Designing a minibinder against a phage repressor protein

The target is a phage repressor protein from Enterobacteriaceae, possibly a single domain of it.

Target sequence: MKKKPLTEEQLLDAQRLKAIYDRKKKELGLSQEVLADRLGISQSAVAQIFAGKNALNLKRAVEFAEVLDVKVEEFSSTLADEARQLTKSNVTYAGAYQPGRRYPVLSSVQAGAWCEP

Starting binder sequence: DILKLIDELDFKSGGKDKLFKDIEEFMKLLKKILKKPRDLAEIVKEIKGDLKDLYYSLKAMEDDDDDDEEVNDYVNELIEQFMELRRKIIARLQ

Computed backbone of the complex, before any changes:
């Protein structure tokens, strides 16, 4: 069984993310290996995301944005909108207190597959 | 010597298998340069990181069909960056 190809939008997100990495890697002292270590994944996984072979999900998009010191909207308006919708849902929680998390429990709220450990 | 061997590598001809072999040979030659005076150590470290990036980026496309024009353009851009890094090394050694 072959992997499903990414959508054109997902491919564009990956291309824009790679361009940001290429532009900022020298000033931030990054390599794909360093990125992989920071994200807790393999260098092959980083390369596959940049190449558009693995879909960039919201959790990864936030993680890449943090390491690259950019906002998700700089490479994916779709994922940035998704993050805003999840943040609005958390803000309507009781309405009293918003913890200091960027996307609180995003890995557990967005998709069950991302709720692990 | 090492400069002549580096200059003889041809990264733009052949398929992905030849490209991988040439990258591995280039990395071996850079290891020999690292055993020489430290003036070149920093640029060799930079080139080694970029070479690993290229290697893994190509591995990510290893199972791909060659009919994807964007994949081919992406690989060619990486090869051009690789050739530029090679030119920097050769210029520094002169």
């Amino acid at each position: 069984m072959k992997k499903k190809p990414l959508t054109e939008e997902q491919l564009l997100d990956a291309q824009r993310l790679k361009a940001i990495y290429d532009r900022k890697k020298k000033e931030l002292g990054l390599s794909q290996e360093v990125l992989a270590d920071r994200l807790g994944i393999s260098q092959s996984a980083v390369a596959q995301i940049f190449a558009g072979k693995n879909a960039l999900n919201l959790k990864r998009a936030v993680e890449f944005a943090e390491v690259l010191d950019v906002k998700v909207e700089e490479f994916s308006s779709t994922l940035a909108d998704e993050a805003r919708q999840l943040t609005k849902s958390n803000v309507t929680y009781a309405g009293a207190y918003q913890p200091g998390r960027r996307y609180p429990v995003l890995s557990s709220v967005q998709a069950g597959a991302w709720c692990e450990p | 010597d090492i400069l002549k061997l580096i200059d003889e590598l041809d990264f733009k001809s052949g398929g992905k298998d030849k490209l991988f072999k040439d990258i591995e040979e280039f990395m071996k030659l850079l290891k020999k340069i690292l055993k020489k005076p430290r003036d070149l150590a920093e640029i060799v470290k930079e080139i080694k990181g970029d070479l690993k990036d290229l290697y893994y980026s190509l591995k990510a496309m290893e199972d791909d069909d060659d009919d994807d024009e964007e994949v081919n353009d992406y690989v060619n851009e990486l090869i051009e960056q690789f050739m530029e890094l090679r030119r920097k090394i050769i210029a520094r050694l002169q």

Every structure here, and every gain, loss or lack of change, is a computed estimate rather than a measurement.

We begin with D50→S and A60→G, a pair predicted to be damaging. In the starting binder's third helix, D50 forms a salt bridge with target K25, and A60 rests against target A47 and Q48. Serine gives up the charge, while glycine removes a methyl group and tends to loosen helices. The mutant cannot be placed reliably on the target, so either could be responsible.

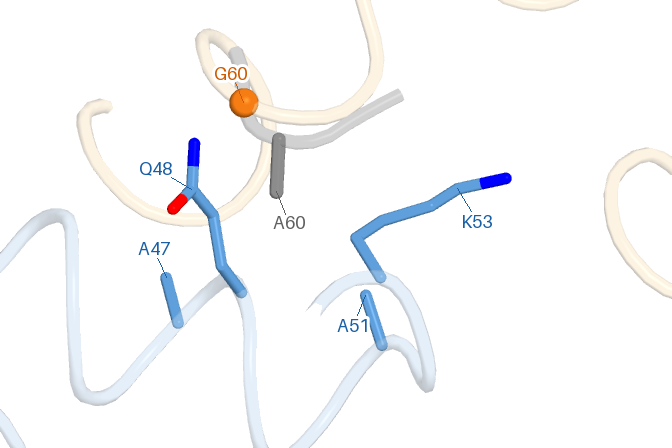
A60→G, overlaid on the earlier pose near target A47, Q48, A51 and K53, with the old side chain gray, the new one orange and target residues blue. These views use one predicted model apiece and draw its polar contacts as dashes; the discussion ignores those that don't recur across predictions.

A60→Y with Y74→E is expected to hurt. Tyrosine may be too large for the alanine's space. In the binder's fourth helix, glutamate replaces a ring that lies against target K18 and A51. With no dependable model of the complex, crowding and lost packing remain guesses.

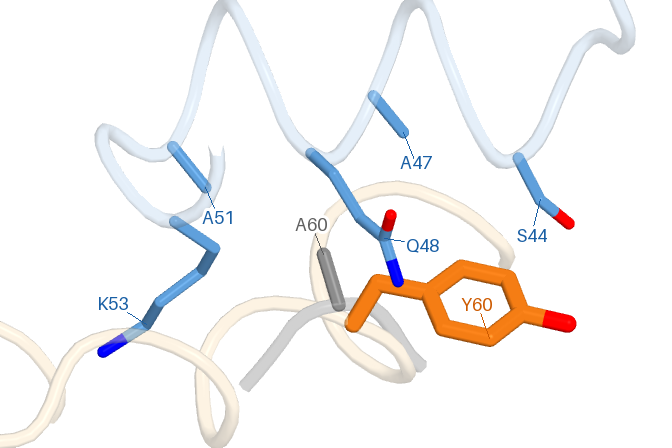
A60→Y, overlaid on the earlier pose beside target S44, A47, Q48, A51 and K53.

Together, D50→P, D64→E and L78→F are predicted to impair binding. Proline removes the charge facing target K25 and can distort a helix. Glutamate lengthens the binder loop residue that pairs with target K53, and phenylalanine enlarges one that only grazes target K18. The binding geometry becomes uncertain.

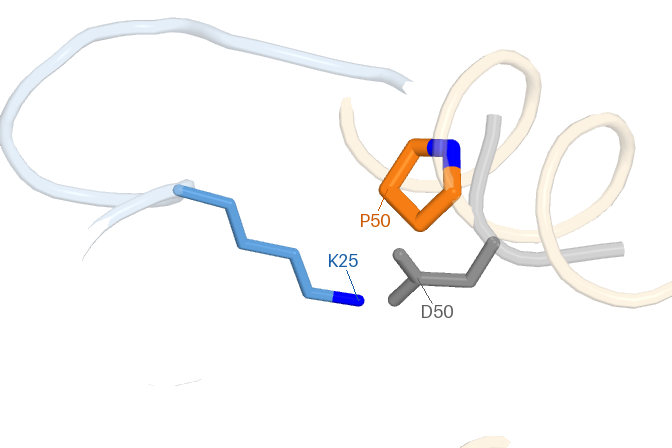
D50→P, overlaid on the earlier pose near target K25.

The mutant carrying Y56→E, V71→Q and Q81→K is expected to hurt. Binder Y56 covers target Q43 and S44, whereas V71 makes no lasting contact and Q81 just brushes target D22. Losing the ring is a plausible cause, but no trustworthy arrangement emerges to check it.

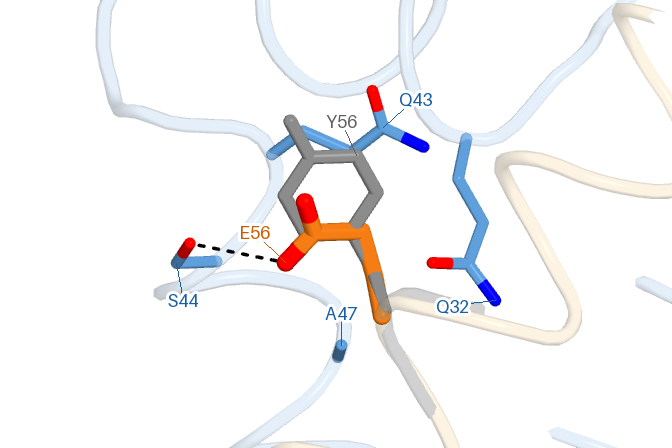
Y56→E with target Q32, Q43, S44 and A47.

M61→E, on its own, is predicted to be damaging. The binder's methionine leans against target K53. Glutamate might pair with that lysine, yet the mutant finds no convincing placement. Perhaps this spot needs nonpolar contact more than a complementary charge.

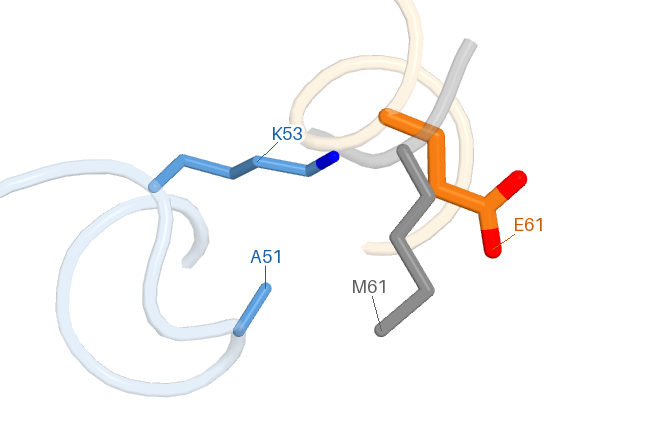
M61→E beside target A51 and K53.

Next come K52→N, D64→K and Y74→W, predicted to impair binding. They remove the binder's salt bridges to target E33 and K53, put a positive charge near the latter, and enlarge the ring beside target K18. The modelled complex is too uncertain to apportion blame.

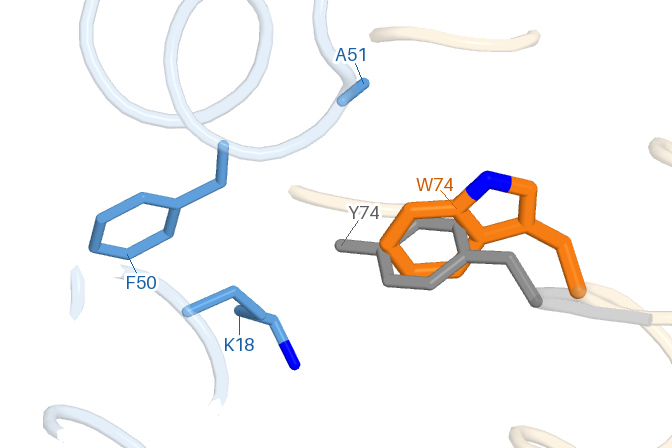
Y74→W, overlaid on the earlier pose near target K18, F50 and A51.

Combining D50→P, D53→N and M61→V is expected to hurt. Binder D53 lies against target Q32 and hydrogen-bonds to its backbone and to target Y21. Asparagine keeps the shape but drops the charge, while proline and the shorter valine may further disturb the third helix. Again the placement is unreliable.

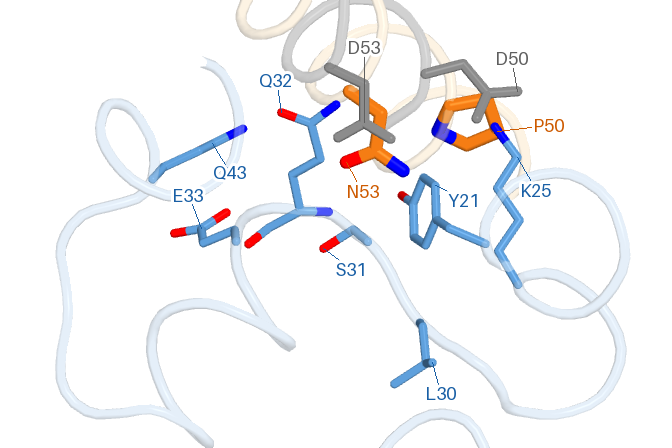
D53→N and D50→P, overlaid on the earlier pose near target Y21, K25, Q32 and E33.

S57→L, V71→Q and Y74→I are jointly predicted to be damaging. Leucine cannot reproduce the hydrogen bond from binder S57 to target Q32, and isoleucine lacks tyrosine's flat face. Either might matter, though the complex is unresolved. The starting binder remains the current lead.

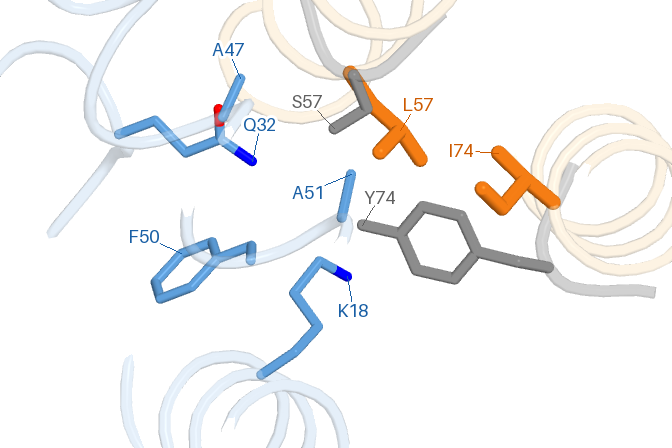
Y74→I and S57→L, overlaid on the earlier pose near target K18, Q32, A47, F50 and A51.

The substitution L34→Y is predicted to be strongly advantageous. Neither side chain, in the binder's second helix, keeps contact with the target. Elsewhere, binder E77 merely approaches the like-charged target D22. The contacts do not explain the gain, which may arise within the binder's own fold. This becomes the current lead.

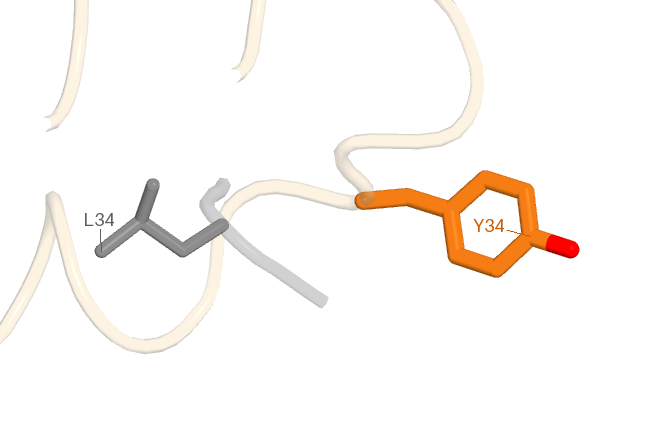
L34→Y, with the old binder overlaid on the new pose and no target residue close enough to draw.

Adding E24→R, R38→P and E70→F is expected to help. Binder positions 24 and 38 stay clear of the target. E70 only skims target L11, but F70 settles against L11, Q15 and A51, a largely nonpolar patch suited to a ring. Binder M61 also reaches target A51, while binder K88 nears the like-charged target K26. F70 is the likeliest contributor, although it is not tested alone. All three are carried forward.

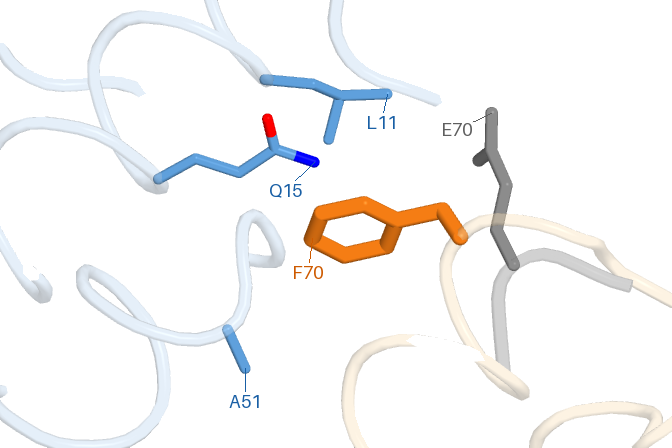
E70→F with target L11, Q15 and A51.

K52→N with S57→N is predicted to improve binding. Binder position 52 loses its salt bridge to target E33 and most of its contact with Q43, while N57 keeps the hydrogen bond to target Q32. Binder Y56 leaves target S44. In return, binder D50 pairs with target K26, and binder E77 and Q81 gain a salt bridge and a hydrogen bond, respectively, to target K18. A small repositioning may favor these links. Both substitutions join the current lead.

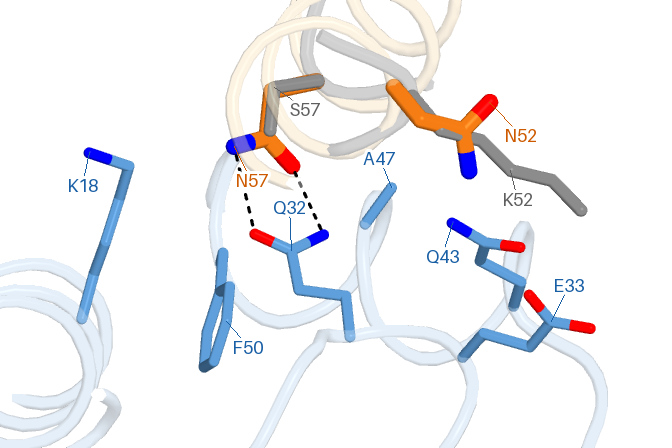
S57→N and K52→N with target K18, Q32, E33, Q43, A47 and F50.

The combination of K32→E, G49→D and Y74→F is predicted to be severely damaging. Binder position 32 stays off the interface, D49 newly touches target S31, and F74 keeps the tyrosine's contacts with target K18, F50 and A51. Binder N52 and F70 gain links to target Q43 and G52, but binder D53 loses a salt bridge to target K25, and Q81 its bond to K18. Those losses may outweigh the additions.

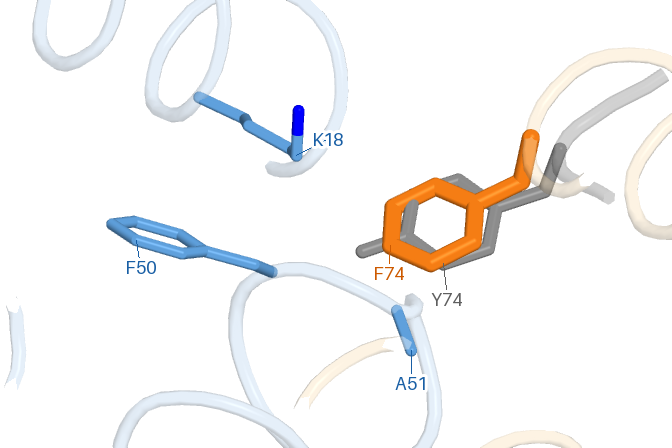
Y74→F with target K18, F50 and A51.

Y74→F alone is expected to hurt badly. The ring keeps its neighbors and binder F70 reaches target G52, yet binder E46 and D50 lose contacts with target K26, and binder D53 its salt bridge to K25. Only a hydroxyl is removed. It may help position the binder, though no hydrogen bond from it to the target is identified.

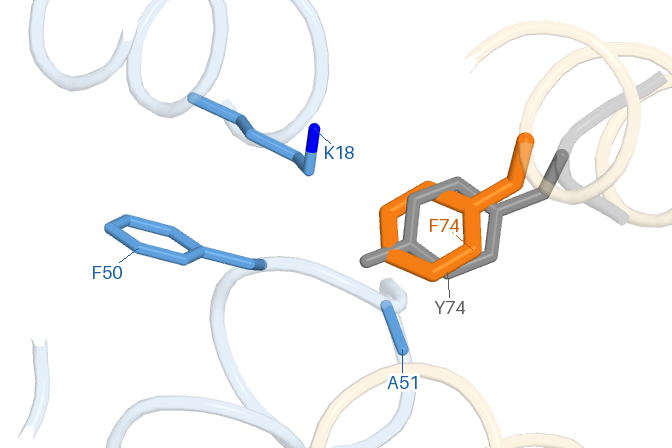
The single substitution Y74→F beside target K18, F50 and A51.

K88→E, in the fourth helix, is predicted to impair binding greatly. The binder's lysine has no persistent target contact in the current lead. Glutamate makes only glancing contact with target K26, and binder D50 loses its salt bridge there. The new acid may draw K26 away from a better partner.

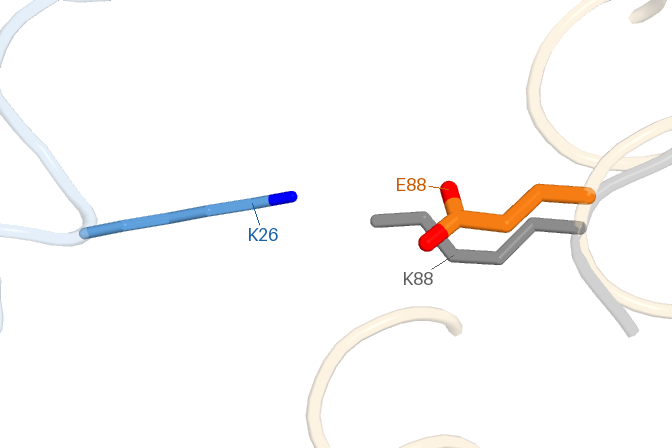
K88→E near target K26.

Pairing G49→D with Y74→F is also expected to hurt badly. Binder D49 touches target S31 but sits near the like-charged E33. The ring's contacts persist, and binder N52 and F70 again reach target Q43 and G52, while binder D50 loses target K26. Since Y74→F causes a large drop by itself, the aspartate's share is unclear.

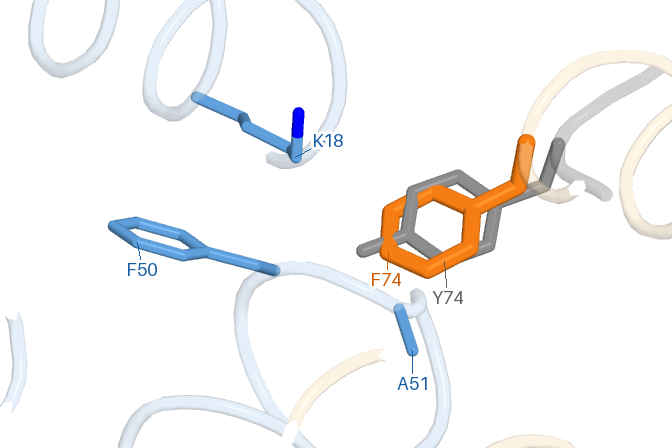
Y74→F, in the mutant with G49→D, beside target K18, F50 and A51.

E46→S with N57→D is predicted to be damaging. In the binder's third helix, S46 replaces packing and a salt bridge to target K26 with hydrogen bonds. D57 keeps the bond to target Q32 and pairs with K18, and binder N52 bonds to target Q43. However, binder E77 and Q81 both lose target K18, even as E77 escapes target D22. The aspartate may be taking over that lysine at the fourth helix's expense.

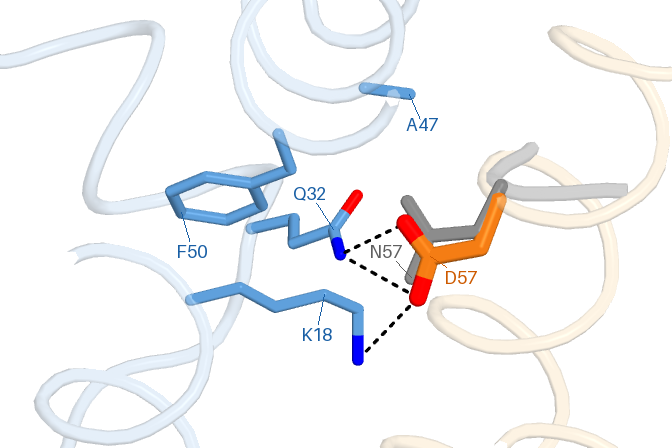
N57→D with target K18, Q32, A47 and F50.

The best design overall carries E24→R, L34→Y, R38→P, K52→N, S57→N and E70→F. It is predicted to bind far better than the starting binder, with a confidently modelled interface.

Final binder sequence: DILKLIDELDFKSGGKDKLFKDIREFMKLLKKIYKKPPDLAEIVKEIKGDLNDLYYNLKAMEDDDDDDEFVNDYVNELIEQFMELRRKIIARLQ

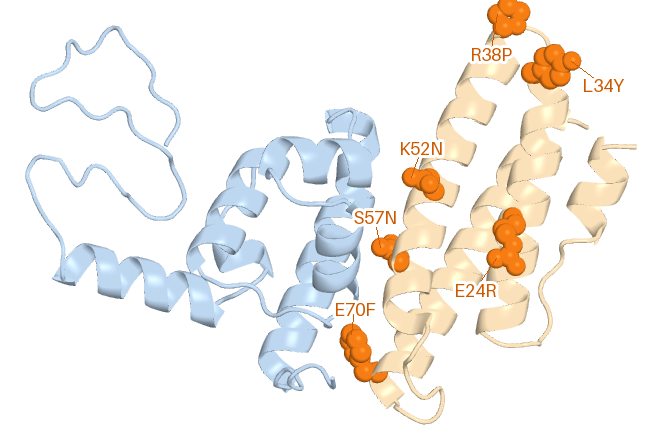
The final complex, with the target pale blue, the binder pale orange and side chains that differ from the start as orange spheres.

So what does this target want? The predictions favor acids facing its lysines: binder E46, D50 and D53 around K25 and K26, D64 at K53, and E77 at K18, supported by the polar Q81. Binder D53 also holds target Y21 and Q32, with a neutral N57 bonding to Q32.

Alongside these, the favored design has a small A60 against target A47 and Q48, a nonpolar M61 at A51, and rings at binder positions 56, 70 and 74, covering target Q43, the L11 patch, and K18 and F50, respectively. Many of these preferences rest on contacts or combined substitutions. Single substitutions give clearer support for tyrosine at 74 and, away from the interface, at 34.

The predictions argue against removing the hydroxyl at binder position 74, or placing glutamate at 61 or 88. An extra acid near a target lysine is no assured gain, because it may displace a pairing that already serves the interface.